# Varying a minibinder against an OmpR family regulator

The target is a DNA-binding response regulator of the OmpR family from Cytophagales, possibly just one domain of it.

Target sequence: MKIVIIEDEVDLGILMRKFLQRQIQDSSSNSIKIATTLADGLAFIEEIKPNWVLLDNNLPDGKGLDNIESIKAFESNPHIIMMSAMTNLREEAIRRGADHFLDKPISFTEIKKILEAE

Starting binder sequence: GSEIRRPSGYLFAQVIFRGKKYLIQGKIWDIVDPSKPYPDRFIVEFEVYDDDVNVVASDPDFRVKVKNPENPREEIVEAVKKRVRRLLRQQ

The two are predicted to dock like this:
Amino acid sequence: MKIVIIEDEVDLGILMRKFLQRQIQDSSSNSIKIATTLADGLAFIEEIKPNWVLLDNNLPDGKGLDNIESIKAFESNPHIIMMSAMTNLREEAIRRGADHFLDKPISFTEIKKILEAE
Amino acid sequence: GSEIRRPSGYLFAQVIFRGKKYLIQGKIWDIVDPSKPYPDRFIVEFEVYDDDVNVVASDPDFRVKVKNPENPREEIVEAVKKRVRRLLRQQ
């Protein structure tokens, strides 16, 4: 399982990675990268070809919402979990191709359920 | 119970307690008061995480009154941090 987390609050990204590592069986093919900008996130997506992208909306170099379509166009066609404190973005995020939408504060139980269902 | 509240924000913060870092996620609600141009009372629902991602403290109904309702954010965050330190001390 390969995951890119795009979240500018680095401590939240680290918290999410620790949670996900605890849920995933030890495997040499597993990789979880944290990017604090869209640019770094897109570079990691190209590099590791993730199955999953956890995407925050408010990033220092743009909106996650505006990048959903381009992320889905990558070779790996990752599942996108969009994350935002602005609940009114859910319908638009799904329309643009996000597979899931989570309100902040982030529910780690819901992340686990989403990963297990896929 | 009978009070009206409205979602108003998200809180992410940290607290250092006895040399350890704890992280806080929370949801902020305004308590509706039609007599005031800006809400000065808030409810924060939050959880506190240790370094192993265990929830070690929480409050589903922490109440905050601010002195500067035009810019309440910093006062709310500081009140939550103080509450968190109190919760951690009681353990």

All structures and binding effects here come from computation rather than measurement.

## The strands and the loop

What happens with Q25→A, D52→L and N54→I in the binder?

Prediction: This variant is far inferior by the score, with no reliable bound structure. In the parent sequence, Q25 on strand 2 lies against target P105 and I106 and hydrogen-bonds to the I106 backbone, which alanine's side chain cannot do. In the loop, D52 makes a backbone hydrogen bond with target R22, while N54 only grazes it. Any of the substitutions could be responsible.

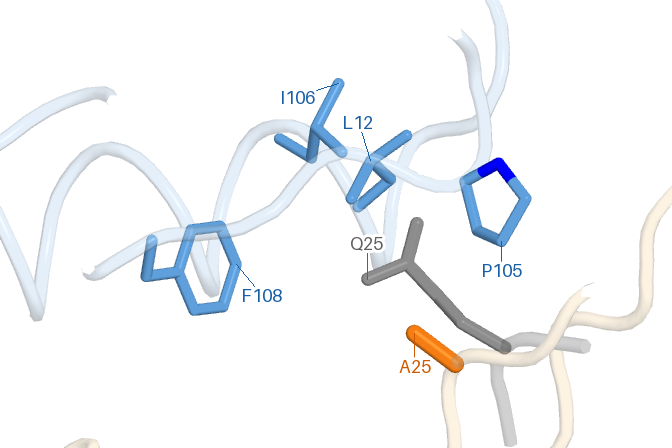
Q25→A near target P105, I106 and F108, with the old side chain gray, the new one orange and target residues blue. Here and below, any dashes link polar atoms that lie close in one sampled model; some don't hold up in repeat predictions, and the text doesn't count them.

What does F12→L do on strand 1?

Prediction: The variant is superior by the score and becomes the parent sequence. Leucine keeps phenylalanine's contacts with target E9 and L12 but leaves D11. Binder L23 shifts from target D11 to L12, and binder V53 reaches target F108, though binder D51 loses its salt bridge to target K18. The smaller side chain may let the hydrophobic surfaces settle together.

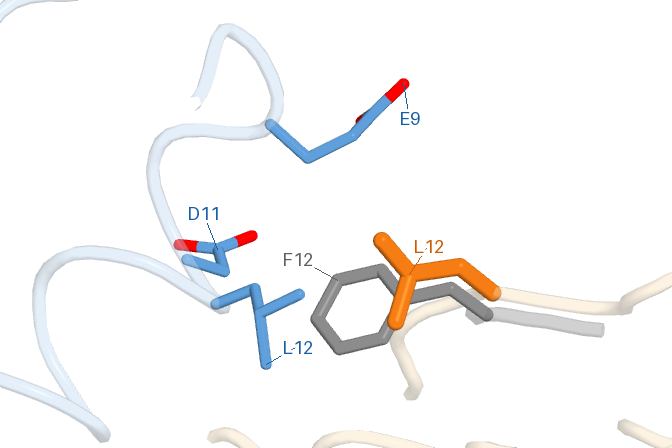
F12→L beside target E9, D11 and L12.

How do Y10→F, K21→Y and K27→R fare together?

Prediction: By the score, they are far inferior. On strand 1, binder Y10 rests against target A85, K104 and P105, and phenylalanine loses P105. On strand 2, Y21 trades lysine's salt bridge with target D11 for a hydrogen bond and packing, while R27 still touches P105. The lost charge pair and reduced packing are both plausible costs.

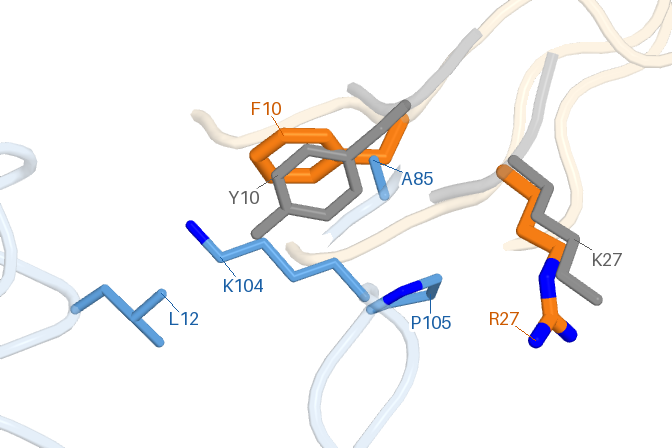
Y10→F and K27→R near target A85, K104 and P105.

What about Y10→D, L23→Y and Q25→V?

Prediction: The result is far inferior by the score, and its placement on the target is uncertain. Aspartate replaces binder Y10's broad ring with a small charge, tyrosine adds bulk where binder L23 meets target L12 and L15, and valine lacks Q25's hydrogen-bonding amide. Their effects cannot be separated.

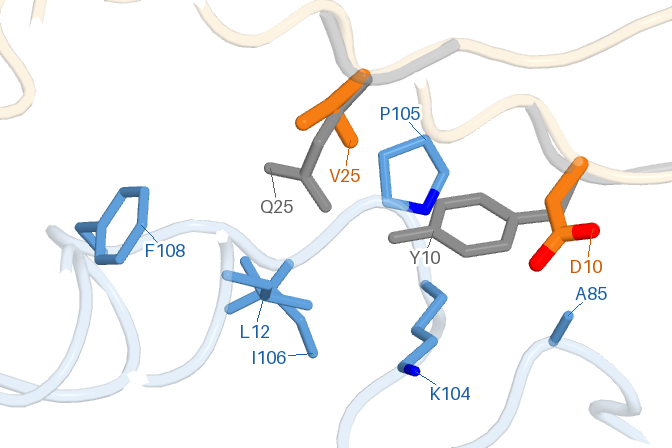
Q25→V and Y10→D, laid onto the earlier design's pose, near target A85, K104, P105 and I106.

And Y10→N, Q25→M and D52→W?

Prediction: This combination is far inferior by the score, again without a dependable pose. Asparagine offers less packing surface than tyrosine, and methionine has roughly glutamine's reach without its ability to donate a hydrogen bond. Tryptophan also removes a negative charge near target R22.

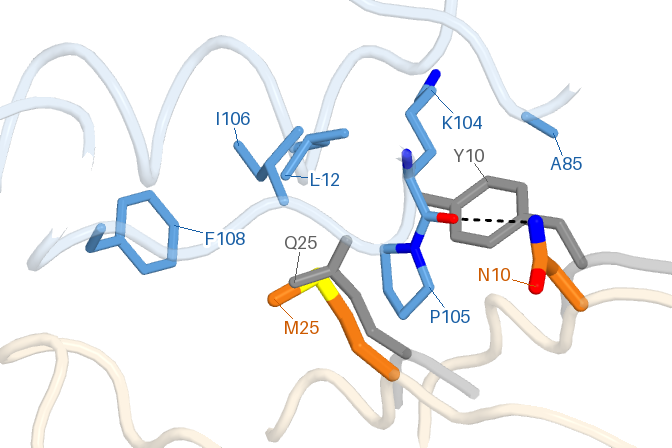
Q25→M and Y10→N near target A85, K104, P105 and I106.

## The helix

What follows from R85→L in the binder's helix?

Prediction: The score is essentially unchanged, and the parent sequence stays. Neither side chain makes lasting contact with the target. Elsewhere, binder K21 gains packing on target D11 and binder D52 forms a salt bridge with target R22, without apparent benefit.

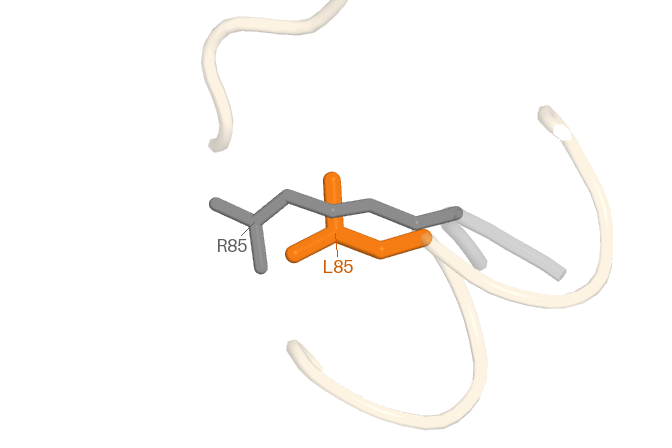
R85→L, with no target residue close enough to draw.

## Around target D11, K18 and P105

What is the effect of Q14→R, L23→V and W29→Y?

Prediction: Superior by the score, this variant becomes the parent sequence. On strand 1, binder Q14 simply leans on target D11, whereas arginine forms a salt bridge with it. V23 touches target D11 and L15 instead of L12 and L15, and position 29 has no steady contact either way. Binder D51 also recovers its salt bridge to target K18. Pairing a second positive charge with D11 is an appealing explanation, but no variant isolates it.

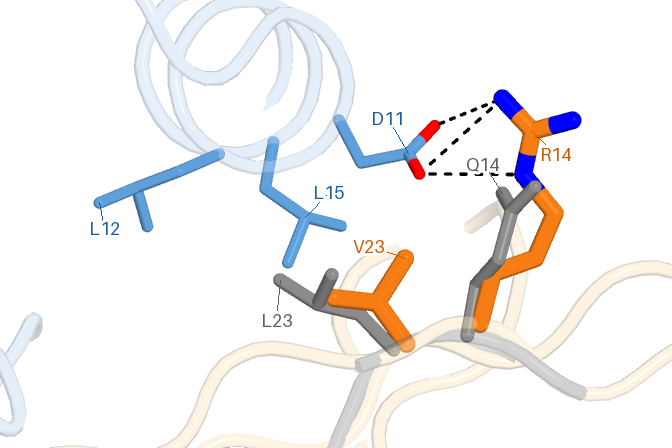
L23→V and Q14→R beside target D11, L12 and L15.

How does the binder take L12→F, V23→A and D51→E?

Prediction: The variant is inferior by the score. Phenylalanine adds a contact with target D11, while the shorter A23 loses D11 and keeps L15. E51 retains the backbone hydrogen bond to target K18, but the salt bridge passes to binder D52. The earlier single substitution favors leucine at binder position 12, so reversing it probably contributes.

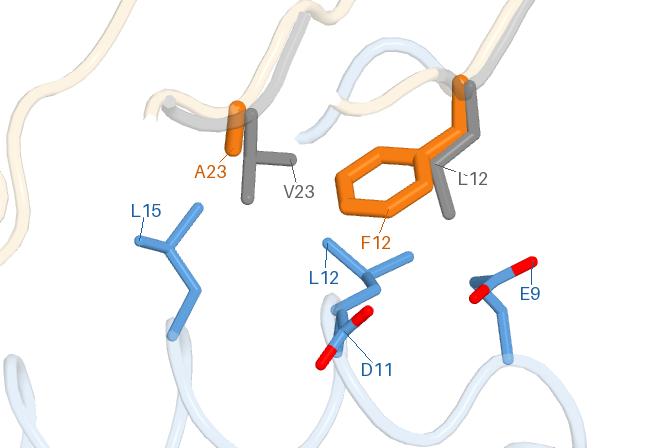
L12→F and V23→A beside target E9, D11, L12 and L15.

What if Y10→F and Q25→D accompany D51→E?

Prediction: The score rates this far inferior, and no trustworthy complex emerges. Binder position 10 loses its hydroxyl, and the acid at 51 grows longer. Aspartate at 25 is shorter than glutamine and puts a negative charge by target P105 and I106, where a neutral amide probably sits more comfortably.

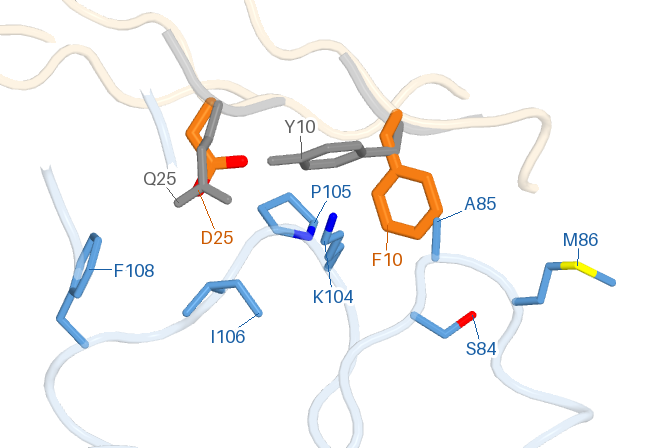
Q25→D and Y10→F, laid onto the earlier design's pose, near target A85, K104, P105 and I106.

Where do G26→M, D51→A and I76→L lead?

Prediction: The variant is superior by the score, and all three substitutions pass into the parent sequence. A51 gives up both the salt bridge and the backbone hydrogen bond to target K18, but binder D52 takes over the charge pairing. On strand 2, methionine only brushes target P105, as glycine does, and helix position 76 has no steady contact. These contacts do not explain the gain.

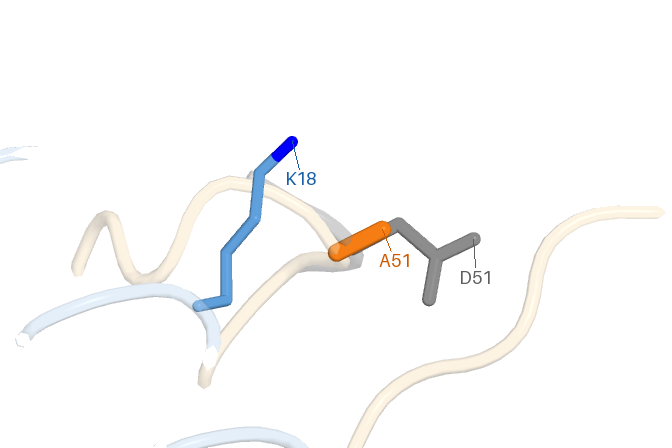
D51→A beside target K18.

What does Y10→M do alone?

Prediction: It is far inferior by the score. Methionine keeps contact with target K104 but loses A85 and P105. This single substitution shows how much binder Y10 matters, probably because its flat ring spans target loops that a slender chain cannot cover together.

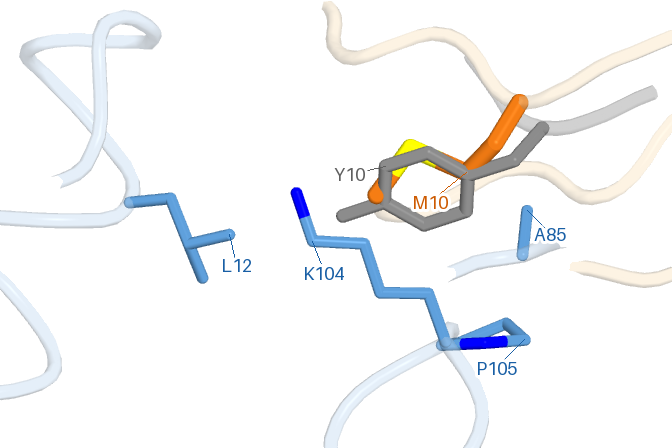
Y10→M near target A85, K104 and P105.

How about K21→L, M26→G and A51→R?

Prediction: By the score, this variant is inferior. Leucine cannot keep binder K21's salt bridge and scarcely reaches target D11. G26 and R51 remain marginal contacts, at target P105 and K18 respectively. The lost bridge is the most visible cost, though a positive charge near K18 or a more flexible strand could also matter.

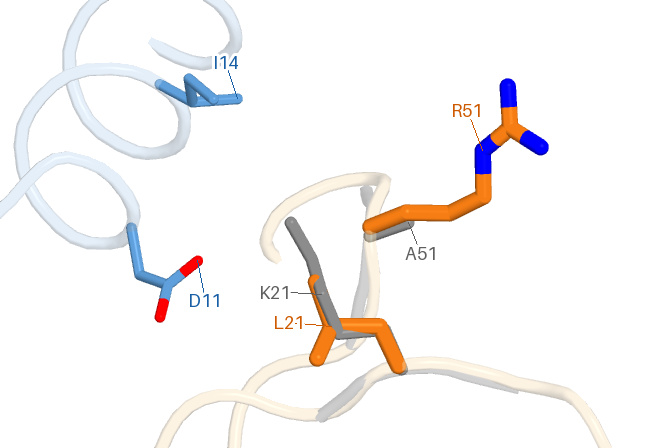
K21→L and A51→R, shown with target D11 and I14.

## Around target L15 and F108

What comes of R14→Y, Q25→L and Y49→W?

Prediction: The variant is far inferior by the score and has no convincing bound position. It removes the groups through which binder R14 pairs with target D11 and binder Q25 bonds to target I106. On strand 3, Y49 nestles against target L15 and F108, where tryptophan may be too large.

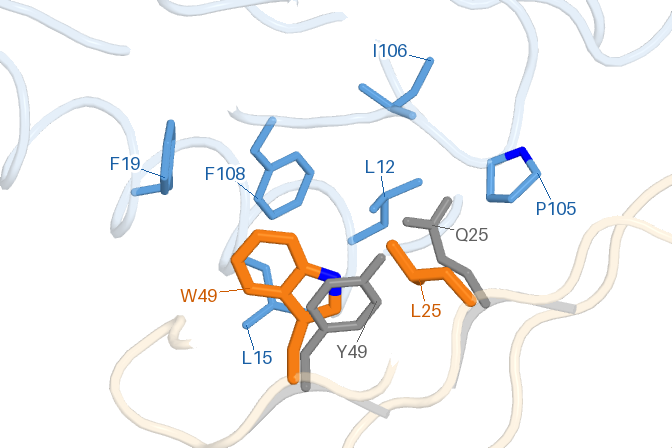
Q25→L and Y49→W near target L15, P105, I106 and F108.

And of V23→A, Q25→Y and Y49→F?

Prediction: These are far inferior by the score, leaving the binding geometry unresolved. Alanine offers target L15 less surface, phenylalanine drops binder Y49's hydroxyl, and a bulky ring replaces Q25's amide. Losing Q25 is a common thread among such uncertain poses, though it is never changed alone.

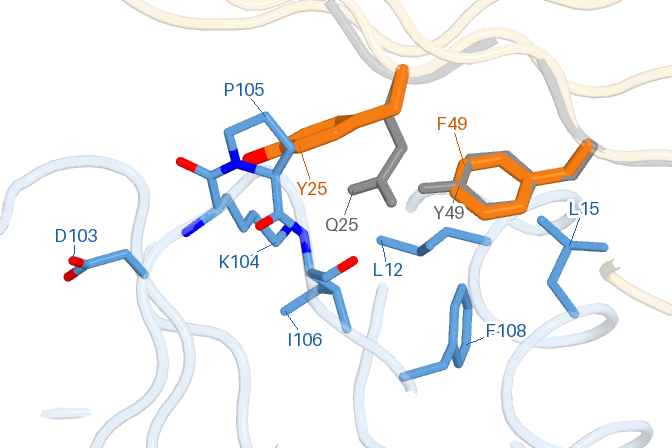
Q25→Y and Y49→F, laid onto the earlier design's pose, near target L15, P105, I106 and F108.

What does A51→E do in the loop?

Prediction: The variant is about level by the score and is not kept. Where alanine hardly meets target K18, E51 restores a backbone hydrogen bond but no salt bridge. With binder D52 already paired to K18, another acid may have little to add.

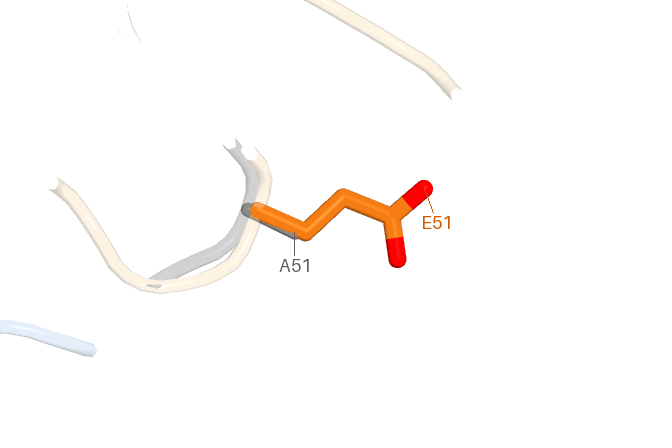
A51→E, with no target residue close enough to draw.

What about V53→M in the same loop?

Prediction: This is far inferior by the score, and the pose is no longer reliable. Binder V53 sits among target L15, K18, F19 and F108. Methionine is also hydrophobic, so shape is the likely problem: the site seems to suit a short, branched side chain.

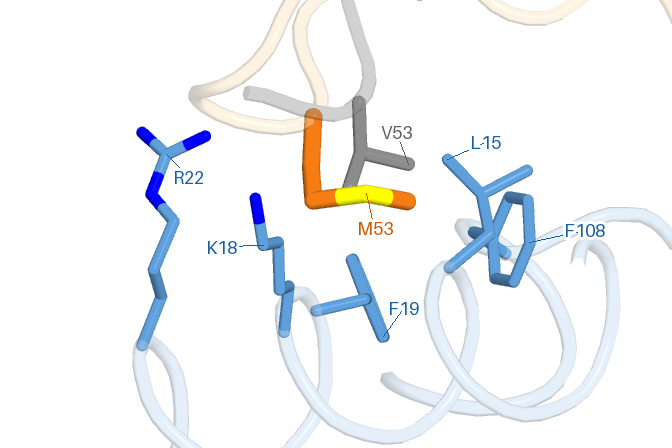
V53→M among target L15, K18, F19, R22 and F108.

## Strand 5

What happens with F62→V?

Prediction: The score is much the same, so the parent sequence stands. Neither side chain holds a contact with the target, which fits the lack of effect.

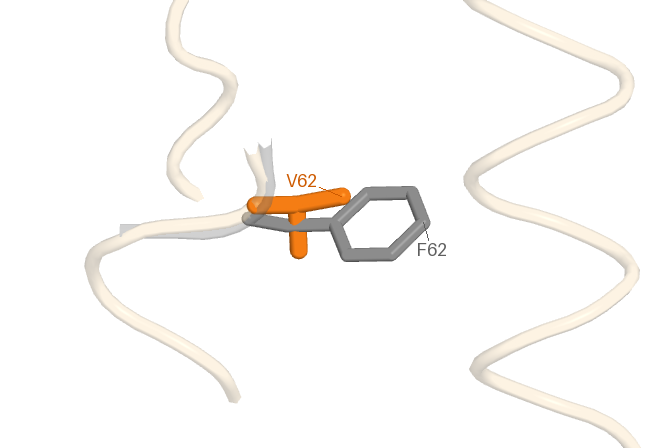
F62→V, with no target residue close enough to draw.

## What this target wants

The best design carries F12→L, Q14→R, L23→V, G26→M, W29→Y, D51→A and I76→L. It is far superior to the start by the score, with a confidently predicted interface.

Final binder sequence: GSEIRRPSGYLLARVIFRGKKYVIQMKIYDIVDPSKPYPDRFIVEFEVYDADVNVVASDPDFRVKVKNPENPREELVEAVKKRVRRLLRQQ

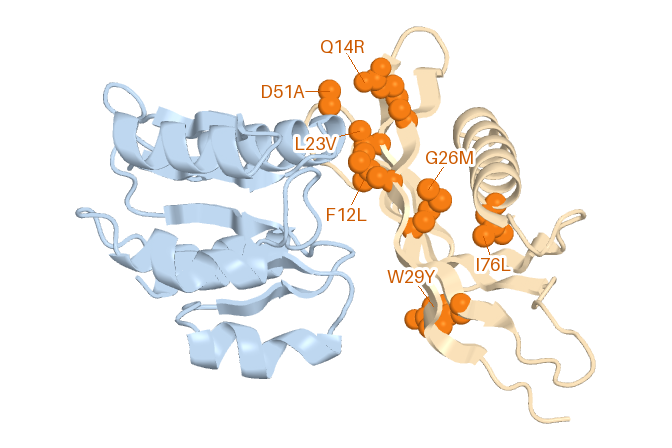
The final complex, with the target pale blue, the binder pale orange and side chains that differ from the start as orange spheres.

The predictions favor tyrosine at binder position 10 across target A85, K104 and P105, leucine over phenylalanine at 12, and compact valine at 53 against target L15, F19 and F108. Single substitutions support each of these.

On evidence from combined substitutions, they also favor binder Q25 bonding to the target I106 backbone, positive R14 and K21 around target D11, and V23 and Y49 against target L15. Binder D52 pairs with target K18, so position 51 need not be acidic.

The changes to avoid for predicted binding are removing the ring at binder position 10, lengthening V53 and, less certainly, replacing Q25's amide or the positive charges facing target D11.